# Nanobody substitutions against a Polypedilum vanderplanki C-type lectin

The target is a C-type lectin from Polypedilum vanderplanki.

Target sequence: MMRALRIFLCLTFVILINDSFEADTSMCYGKYPIYNAAGKLIKRVCLISGSDSYTYDGAEKYCRIYGMQPLVIQNANAAKVMLQILAEVVNQLWPECTMINWPELCNVGINGRKSSNNQWYTYTHEVLPLYANFTWIEGIPLGNCLTLKVLNGNLAVKPYPCEWEIARFCEYDVA

Starting nanobody, numbered sequentially along the chain: EVQLVESGGGVVQPGGSLRLSCVASRITVSTKRMAWYRQTPGNQRDWLATISISDTAYYADSVKGRFTVSRDNAKNTVYLQMNSLRPEDTALYYCRDSFTLYWGQGTLVTVSS

Predicted complex (target, then binder):
Amino acid sequence: MMRALRIFLCLTFVILINDSFEADTSMCYGKYPIYNAAGKLIKRVCLISGSDSYTYDGAEKYCRIYGMQPLVIQNANAAKVMLQILAEVVNQLWPECTMINWPELCNVGINGRKSSNNQWYTYTHEVLPLYANFTWIEGIPLGNCLTLKVLNGNLAVKPYPCEWEIARFCEYDVA
Amino acid sequence: EVQLVESGGGVVQPGGSLRLSCVASRITVSTKRMAWYRQTPGNQRDWLATISISDTAYYADSVKGRFTVSRDNAKNTVYLQMNSLRPEDTALYYCRDSFTLYWGQGTLVTVSS
Repeated sequence: MMRALRIFLCLTFVILINDSFEADTSMCYGKYPIYNAAGKLIKRVCLISGSDSYTYDGAEKYCRIYGMQPLVIQNANAAKVMLQILAEVVNQLWPECTMINWPELCNVGINGRKSSNNQWYTYTHEVLPLYANFTWIEGIPLGNCLTLKVLNGNLAVKPYPCEWEIARFCEYDVA
Repeated sequence: EVQLVESGGGVVQPGGSLRLSCVASRITVSTKRMAWYRQTPGNQRDWLATISISDTAYYADSVKGRFTVSRDNAKNTVYLQMNSLRPEDTALYYCRDSFTLYWGQGTLVTVSS
């Protein structure tokens, strides 16, 4: 046991000093690169789709045990890239989703949980730094967990029931 | 391992009816979108019907009004009731859950006189 108690006792909100873990991507259905404006690879996105049941809380734990986190889309460049990724994923995995907009279908989970104060937070309980120009799909089904879908050729976000089991996006840093 | 097992196929005359079943193991059908597809030789699989987690049903135009998707959560089973069958409904029929892409063996429906 690497002085796990020392790490815990020394972690007064201090990050582990000299350990890093690479993401274990063996469970990803697809792995998608995200580049910055200069063309540098800054992170990758993992689509988790498999035999295991993934509620919202289960998806967070699943991302984290593989060295990842639920996806946050916080700027226009990331949104543009995610539109391309999601359109490809929908076409390959759920081709029926290209035919009509079904409000309770064709959603993929991302980071975001609404609290009782109507504010959206990350899994780490910070105010969700969501890209401001998303289209929001409201109404039934109601819910407190954020999902991503394509609407009229653009990305949209939809509040969704947290207990409904759907595929999820995780993200991870590159070395 | 998750398994979705299709059954209820057979040979039927035009205008007849069949009910297909999809029995799930190691997953709970009530928490998932469940869908039916069919495939003829040499063609891609066609989507037919979906039942959402909220029990809302959606249909492809080719089967709307003739086919009905439903589920029985107590039996962990999804059904496709097929009425007014036509020769062009002859195909191998598959079910699938909401977030995985794996196919069972399917169940064969033959509509012929």

All structures and outcomes here are computed predictions about the binding interface, not measurements.

## I53P + A57T

In the binder's CDR2, Ile53 packs against target Trp164, while Ala57 makes no steady contact. Which way does I53P + A57T shift predicted affinity?

Prediction: Neither way, so the starting design remains the baseline. Pro53 still meets Trp164, suggesting that either nonpolar side chain serves, and Thr57 finds no partner. Binder Thr31 and Lys32 add contacts with target Glu165, and Thr100 with target Ser51, without evident benefit.

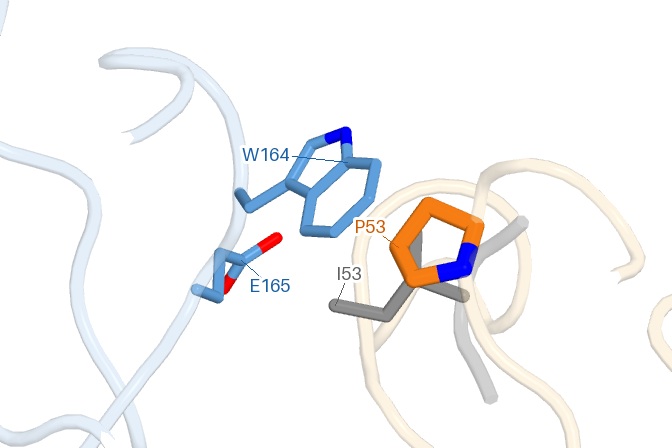
I53P near target Trp164 and Glu165, with the old side chain gray, the new one orange and target residues blue. Throughout, dashed lines are the polar contacts of just the one model drawn; the description keeps to bonds found in a majority of the models.

## Y58T

Binder Tyr58, in CDR2, rests against target Trp102 and Leu105 and hydrogen-bonds to Glu104. Is Y58T expected to keep, gain or lose binding?

Prediction: Likely to lose binding, and no reliable pose emerges. Threonine keeps a hydroxyl but probably lacks the reach and broad ring needed to cover this patch.

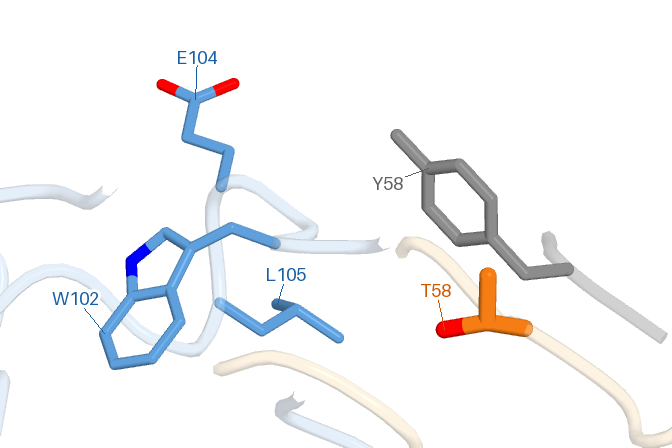
Y58T beside target Trp102, Glu104 and Leu105.

## S52D + L101M

The binder's CDR2 Ser52 hydrogen-bonds to target Glu104, and its CDR3 Leu101 lies against target Tyr29 and Leu93. Does S52D + L101M cost any predicted binding?

Prediction: Yes, binding drops, and the pose is uncertain. Aspartate may crowd and repel Glu104, though methionine could also fit less well than leucine.

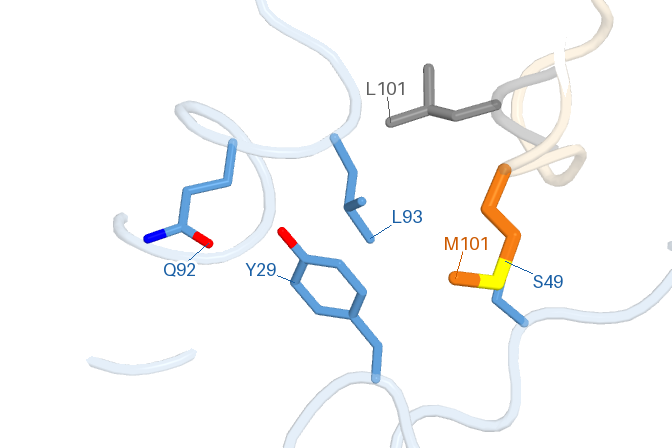
L101M near target Tyr29, Gln92 and Leu93.

## I27V + L101K

Binder Ile27, in CDR1, only grazes target Ser51, while Leu101 contacts target Tyr29 and Leu93. Does I27V + L101K weaken or strengthen the modelled grip?

Prediction: It weakens it, leaving no dependable pose. Lysine brings charge to a nonpolar contact. Both Leu101 replacements accompany losses, hinting that leucine's shape matters, but neither is tested alone.

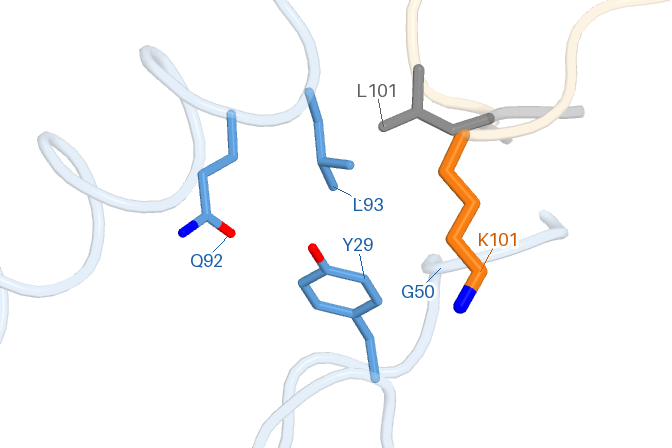
L101K near target Tyr29, Gly50 and Leu93.

## K32H + R96S

The binder's CDR1 Lys32 forms a salt bridge with target Glu165, and its CDR3 Arg96 hydrogen-bonds to the backbone of target Leu93. How does K32H + R96S affect the computed favourability of binding?

Prediction: It goes down, with no trustworthy pose. Both replacements are shorter and largely uncharged, so either interaction could be lost.

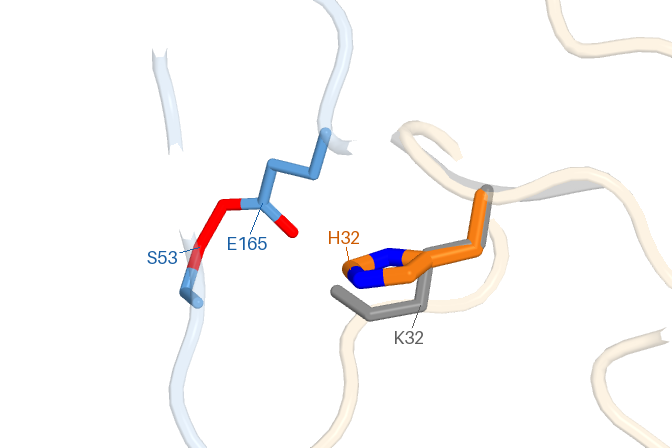
K32H near target Ser53 and Glu165, with the variant laid onto the earlier design's pose.

## T31D + T50S

Binder Thr31, in CDR1, hydrogen-bonds to target Glu165, while Thr50, in CDR2, touches target Leu105. In which direction does T31D + T50S move predicted affinity?

Prediction: Downward, and the binder's placement is unclear. Aspartate may be a poor neighbour for Glu165, and serine lacks a methyl group for packing. Either could be responsible.

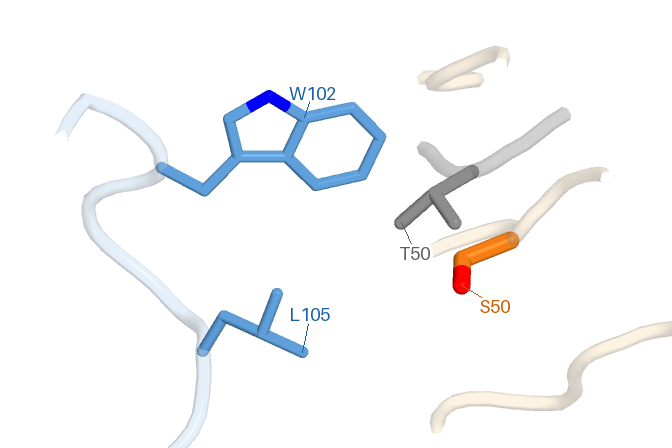
T50S beside target Trp102 and Leu105.

## K32R + I53P

Binder Lys32 pairs with target Glu165, and Ile53 sits against target Trp164. Should we expect K32R + I53P to keep, gain or lose binding?

Prediction: Likely to gain binding, and this candidate becomes the baseline. Arg32 keeps the salt bridge, packs along Glu165 and hydrogen-bonds to the backbone of target Asp52. Pro53 stays on Trp164. Binder Thr31 adds a backbone hydrogen bond with Glu165, and Phe99 meets target Tyr54. Since I53P earlier appeared in a neutral pair, arginine's broad, hydrogen-bonding tip is the likelier cause, although it is not isolated.

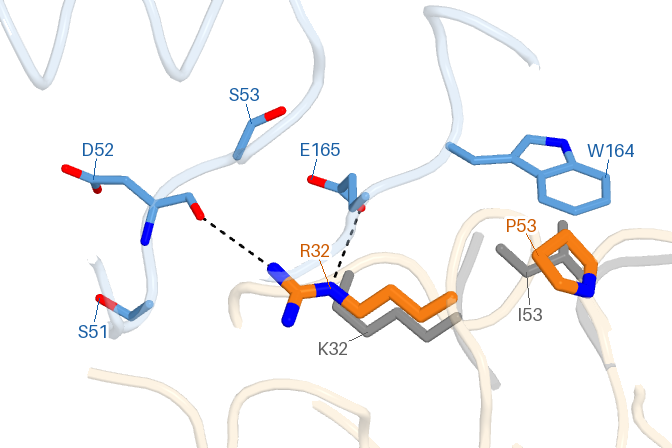
K32R + I53P near target Asp52, Trp164 and Glu165.

## T50Y + S54Y

In the baseline's CDR2, Thr50 touches target Trp102 and Leu105, while Ser54 hydrogen-bonds to target Glu104 and contacts Trp164. Is there a predicted binding cost to T50Y + S54Y?

Prediction: Yes, a large one, and no convincing pose remains. The bulky rings probably crowd a surface that small side chains fit closely.

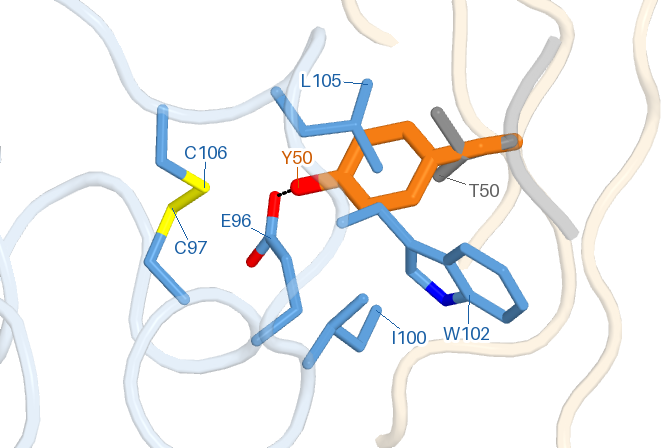
T50Y among target Glu96, Ile100, Trp102 and Leu105.

## T31H

Binder Thr31 hydrogen-bonds to target Glu165 through both side chain and backbone. Does T31H loosen or tighten the modelled grip?

Prediction: It loosens it greatly, and the pose becomes unreliable. Together with the aspartate result, this suggests that a compact hydroxyl suits the close approach to Glu165.

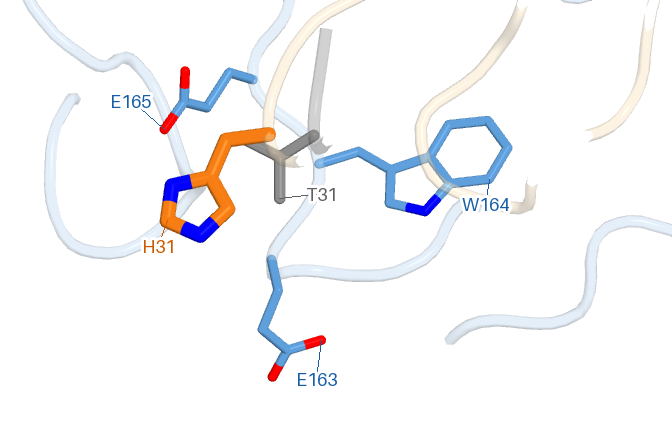
T31H near target Glu163, Trp164 and Glu165.

## S52R

Binder Ser52 nestles against target Glu104 and hydrogen-bonds to it. What does S52R do to the computed favourability of binding?

Prediction: It falls sharply, with no settled pose. Arginine complements glutamate in charge, but there is probably too little room for it here.

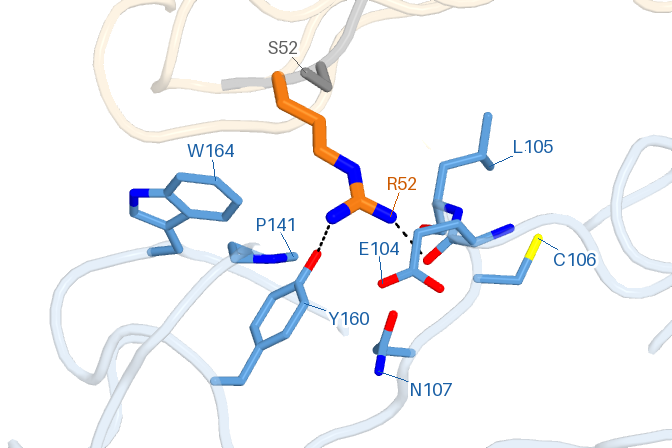
S52R near target Glu104, Leu105, Tyr160 and Trp164.

## R33Q + T56S

The baseline's CDR1 Arg33 lies against target Trp94 and Leu105, and its CDR2 Thr56 hydrogen-bonds to target Glu104. Which way does R33Q + T56S shift predicted affinity?

Prediction: Upward, making this candidate the baseline. Gln33 keeps the Leu105 contact, Ser56 keeps the hydrogen bond, and binder Tyr58 now also packs against Glu104. Smaller side chains may let the surfaces settle together, but neither substitution can be credited separately.

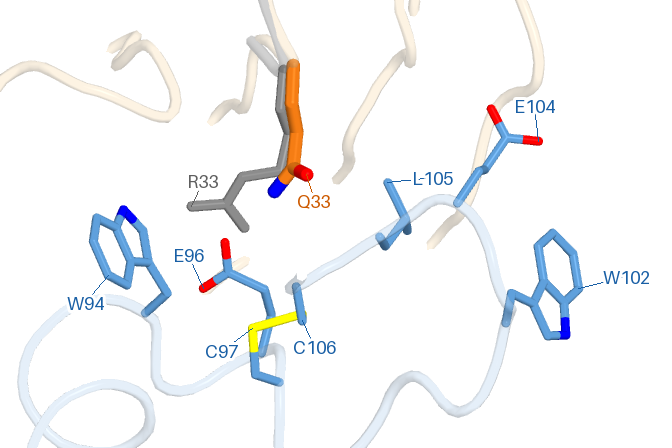
R33Q near target Trp94, Glu96 and Leu105.

## T28I + T50Y

Binder Thr28, in CDR1, only brushes target Glu165, while Thr50 contacts target Leu105. Is T28I + T50Y expected to keep, gain or lose binding?

Prediction: Likely to lose binding. Ile28 remains peripheral, while Tyr50 keeps Leu105 and hydrogen-bonds to the backbone of target Glu104. Binder Tyr102 also reaches target Ser51. These added contacts do not explain the loss.

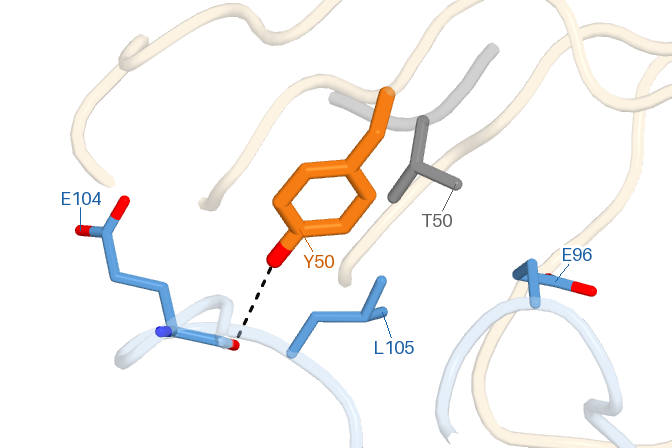
T50Y beside target Glu96, Glu104 and Leu105.

## R32H + P53R

Binder Arg32 packs along target Glu165 and forms a salt bridge with it, while Pro53 rests on target Trp164. Does R32H + P53R cost any predicted binding?

Prediction: Yes, a great deal, and the pose is left in doubt. Histidine probably cannot sustain the salt bridge, and a long, charged arginine may fit poorly where isoleucine and proline both sit.

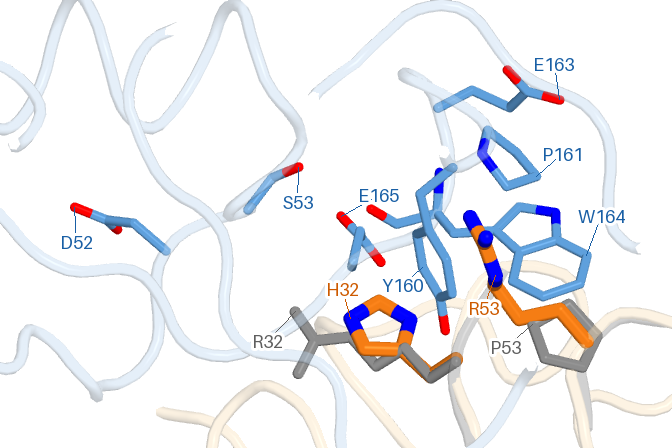
R32H + P53R near target Asp52, Trp164 and Glu165, with the variant laid onto the earlier design's pose.

## S52E

Binder Ser52 still touches and hydrogen-bonds to target Glu104. Does S52E weaken or strengthen the modelled grip?

Prediction: It weakens it severely, with no reliable placement. Repulsion from Glu104 may contribute, but since arginine also fares badly, limited space is the more general explanation.

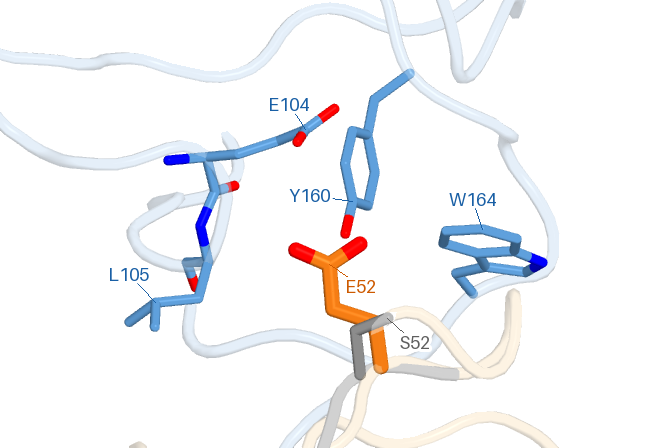
S52E near target Glu104, Leu105 and Trp164.

## Q33K + S54Y

Binder Gln33 contacts target Leu105, and Ser54 engages target Glu104 and Trp164. How does Q33K + S54Y affect the computed favourability of binding?

Prediction: It drops steeply, and no clear pose emerges. Both candidates containing S54Y suffer large losses, casting suspicion on the ring, though restoring a positive charge at binder position 33 may also hurt.

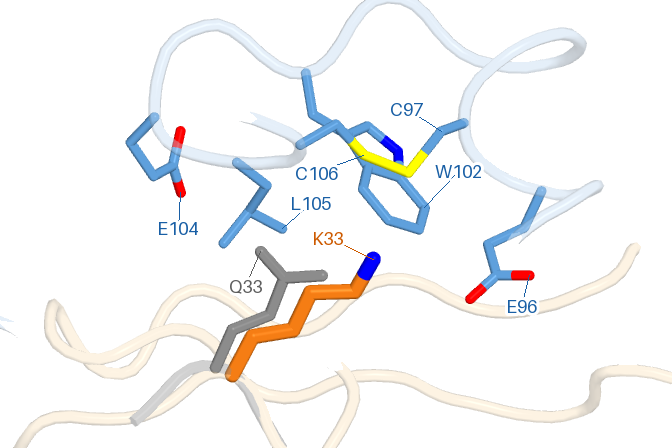
Q33K near target Glu96, Trp102 and Leu105.

## S54P + A57T

Binder Ser54 hydrogen-bonds to target Glu104 beside Trp164, while Ala57 has no lasting contact. In which direction does S54P + A57T move predicted affinity?

Prediction: Far downward, without a dependable pose. A57T was tolerated alongside I53P, so S54P is the likelier cause. Proline cannot donate a hydrogen bond and, directly after Pro53, may distort the loop.

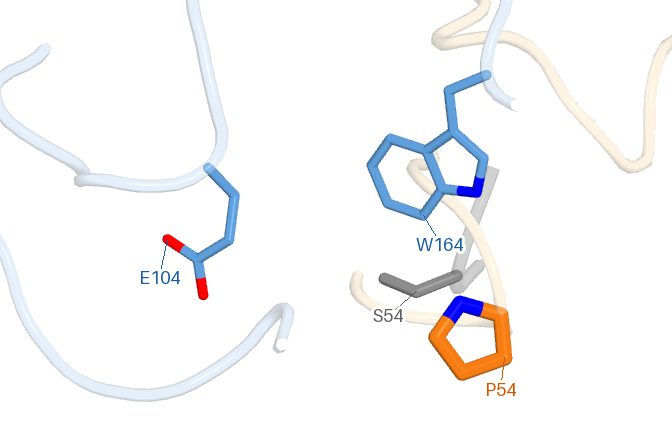
S54P beside target Glu104 and Trp164.

## T100G

Binder Thr100, in CDR3, makes no steady contact with the target. Is T100G expected to keep, gain or lose binding?

Prediction: Likely to gain binding, and this candidate becomes the baseline. Gly100 only skims target Ser51 and Ser53. Binder Thr50 gains contact with target Ile100, and Ser98 hydrogen-bonds to target Glu96. Meanwhile, binder Val2 leaves target Ser51, and Phe99 loses its backbone hydrogen bond to target Ser49. Glycine's flexibility may allow the nanobody to reseat.

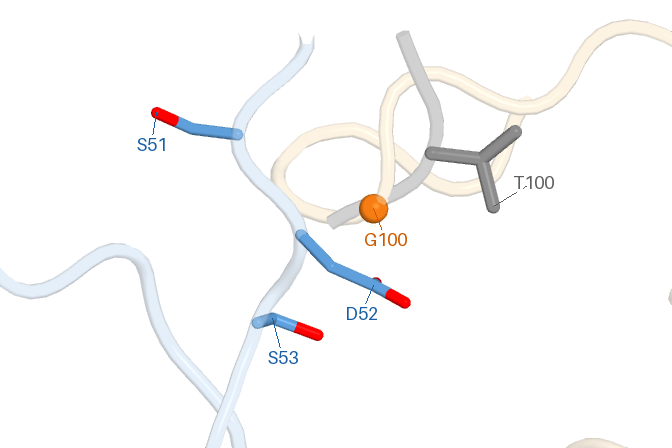
T100G near target Ser51, Asp52 and Ser53.

## What the target wants from a binder

The best design carries K32R + R33Q + I53P + T56S + T100G. It is predicted to bind far better than the start, with moderate confidence in its interface.

Final sequence: EVQLVESGGGVVQPGGSLRLSCVASRITVSTRQMAWYRQTPGNQRDWLATISPSDSAYYADSVKGRFTVSRDNAKNTVYLQMNSLRPEDTALYYCRDSFGLYWGQGTLVTVSS

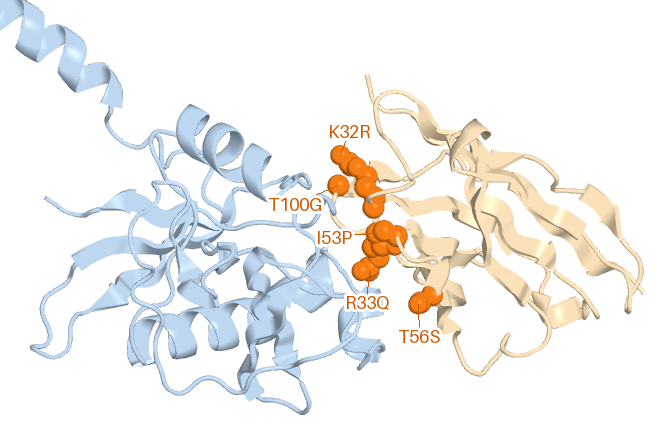
The final complex, with the target pale blue, the binder pale orange and the side chains that differ from the start as orange spheres.

The predictions favor small hydroxyl side chains around target Glu104, supplied by binder Ser52, Ser54 and Ser56. Binder Tyr58 joins them while covering target Trp102 and Leu105, with the compact Thr50 also on Leu105. Target Trp164 accepts isoleucine or proline at binder position 53, and target Glu165 suits binder Thr31 and a long, positive side chain at 32, preferably arginine.

In the final model, binder Gln33, Tyr37, Arg96 and Ser98 make polar contacts with target Glu96. Binder Trp47 packs against target Met99 and Ile100, Phe99 against target Trp94, Ile166 and Ala167, and Leu101 against target Leu93. Of these binder residues, Tyr37, Trp47, Ser98 and Phe99 are never varied.

The predictions favor glycine over threonine at binder position 100. They disfavor larger or charged side chains at 31 and 52, and replacing the ring at 58 with threonine. Paired substitutions also caution against tyrosine or proline at 54, tyrosine at 50, histidine at 32 and replacing Leu101.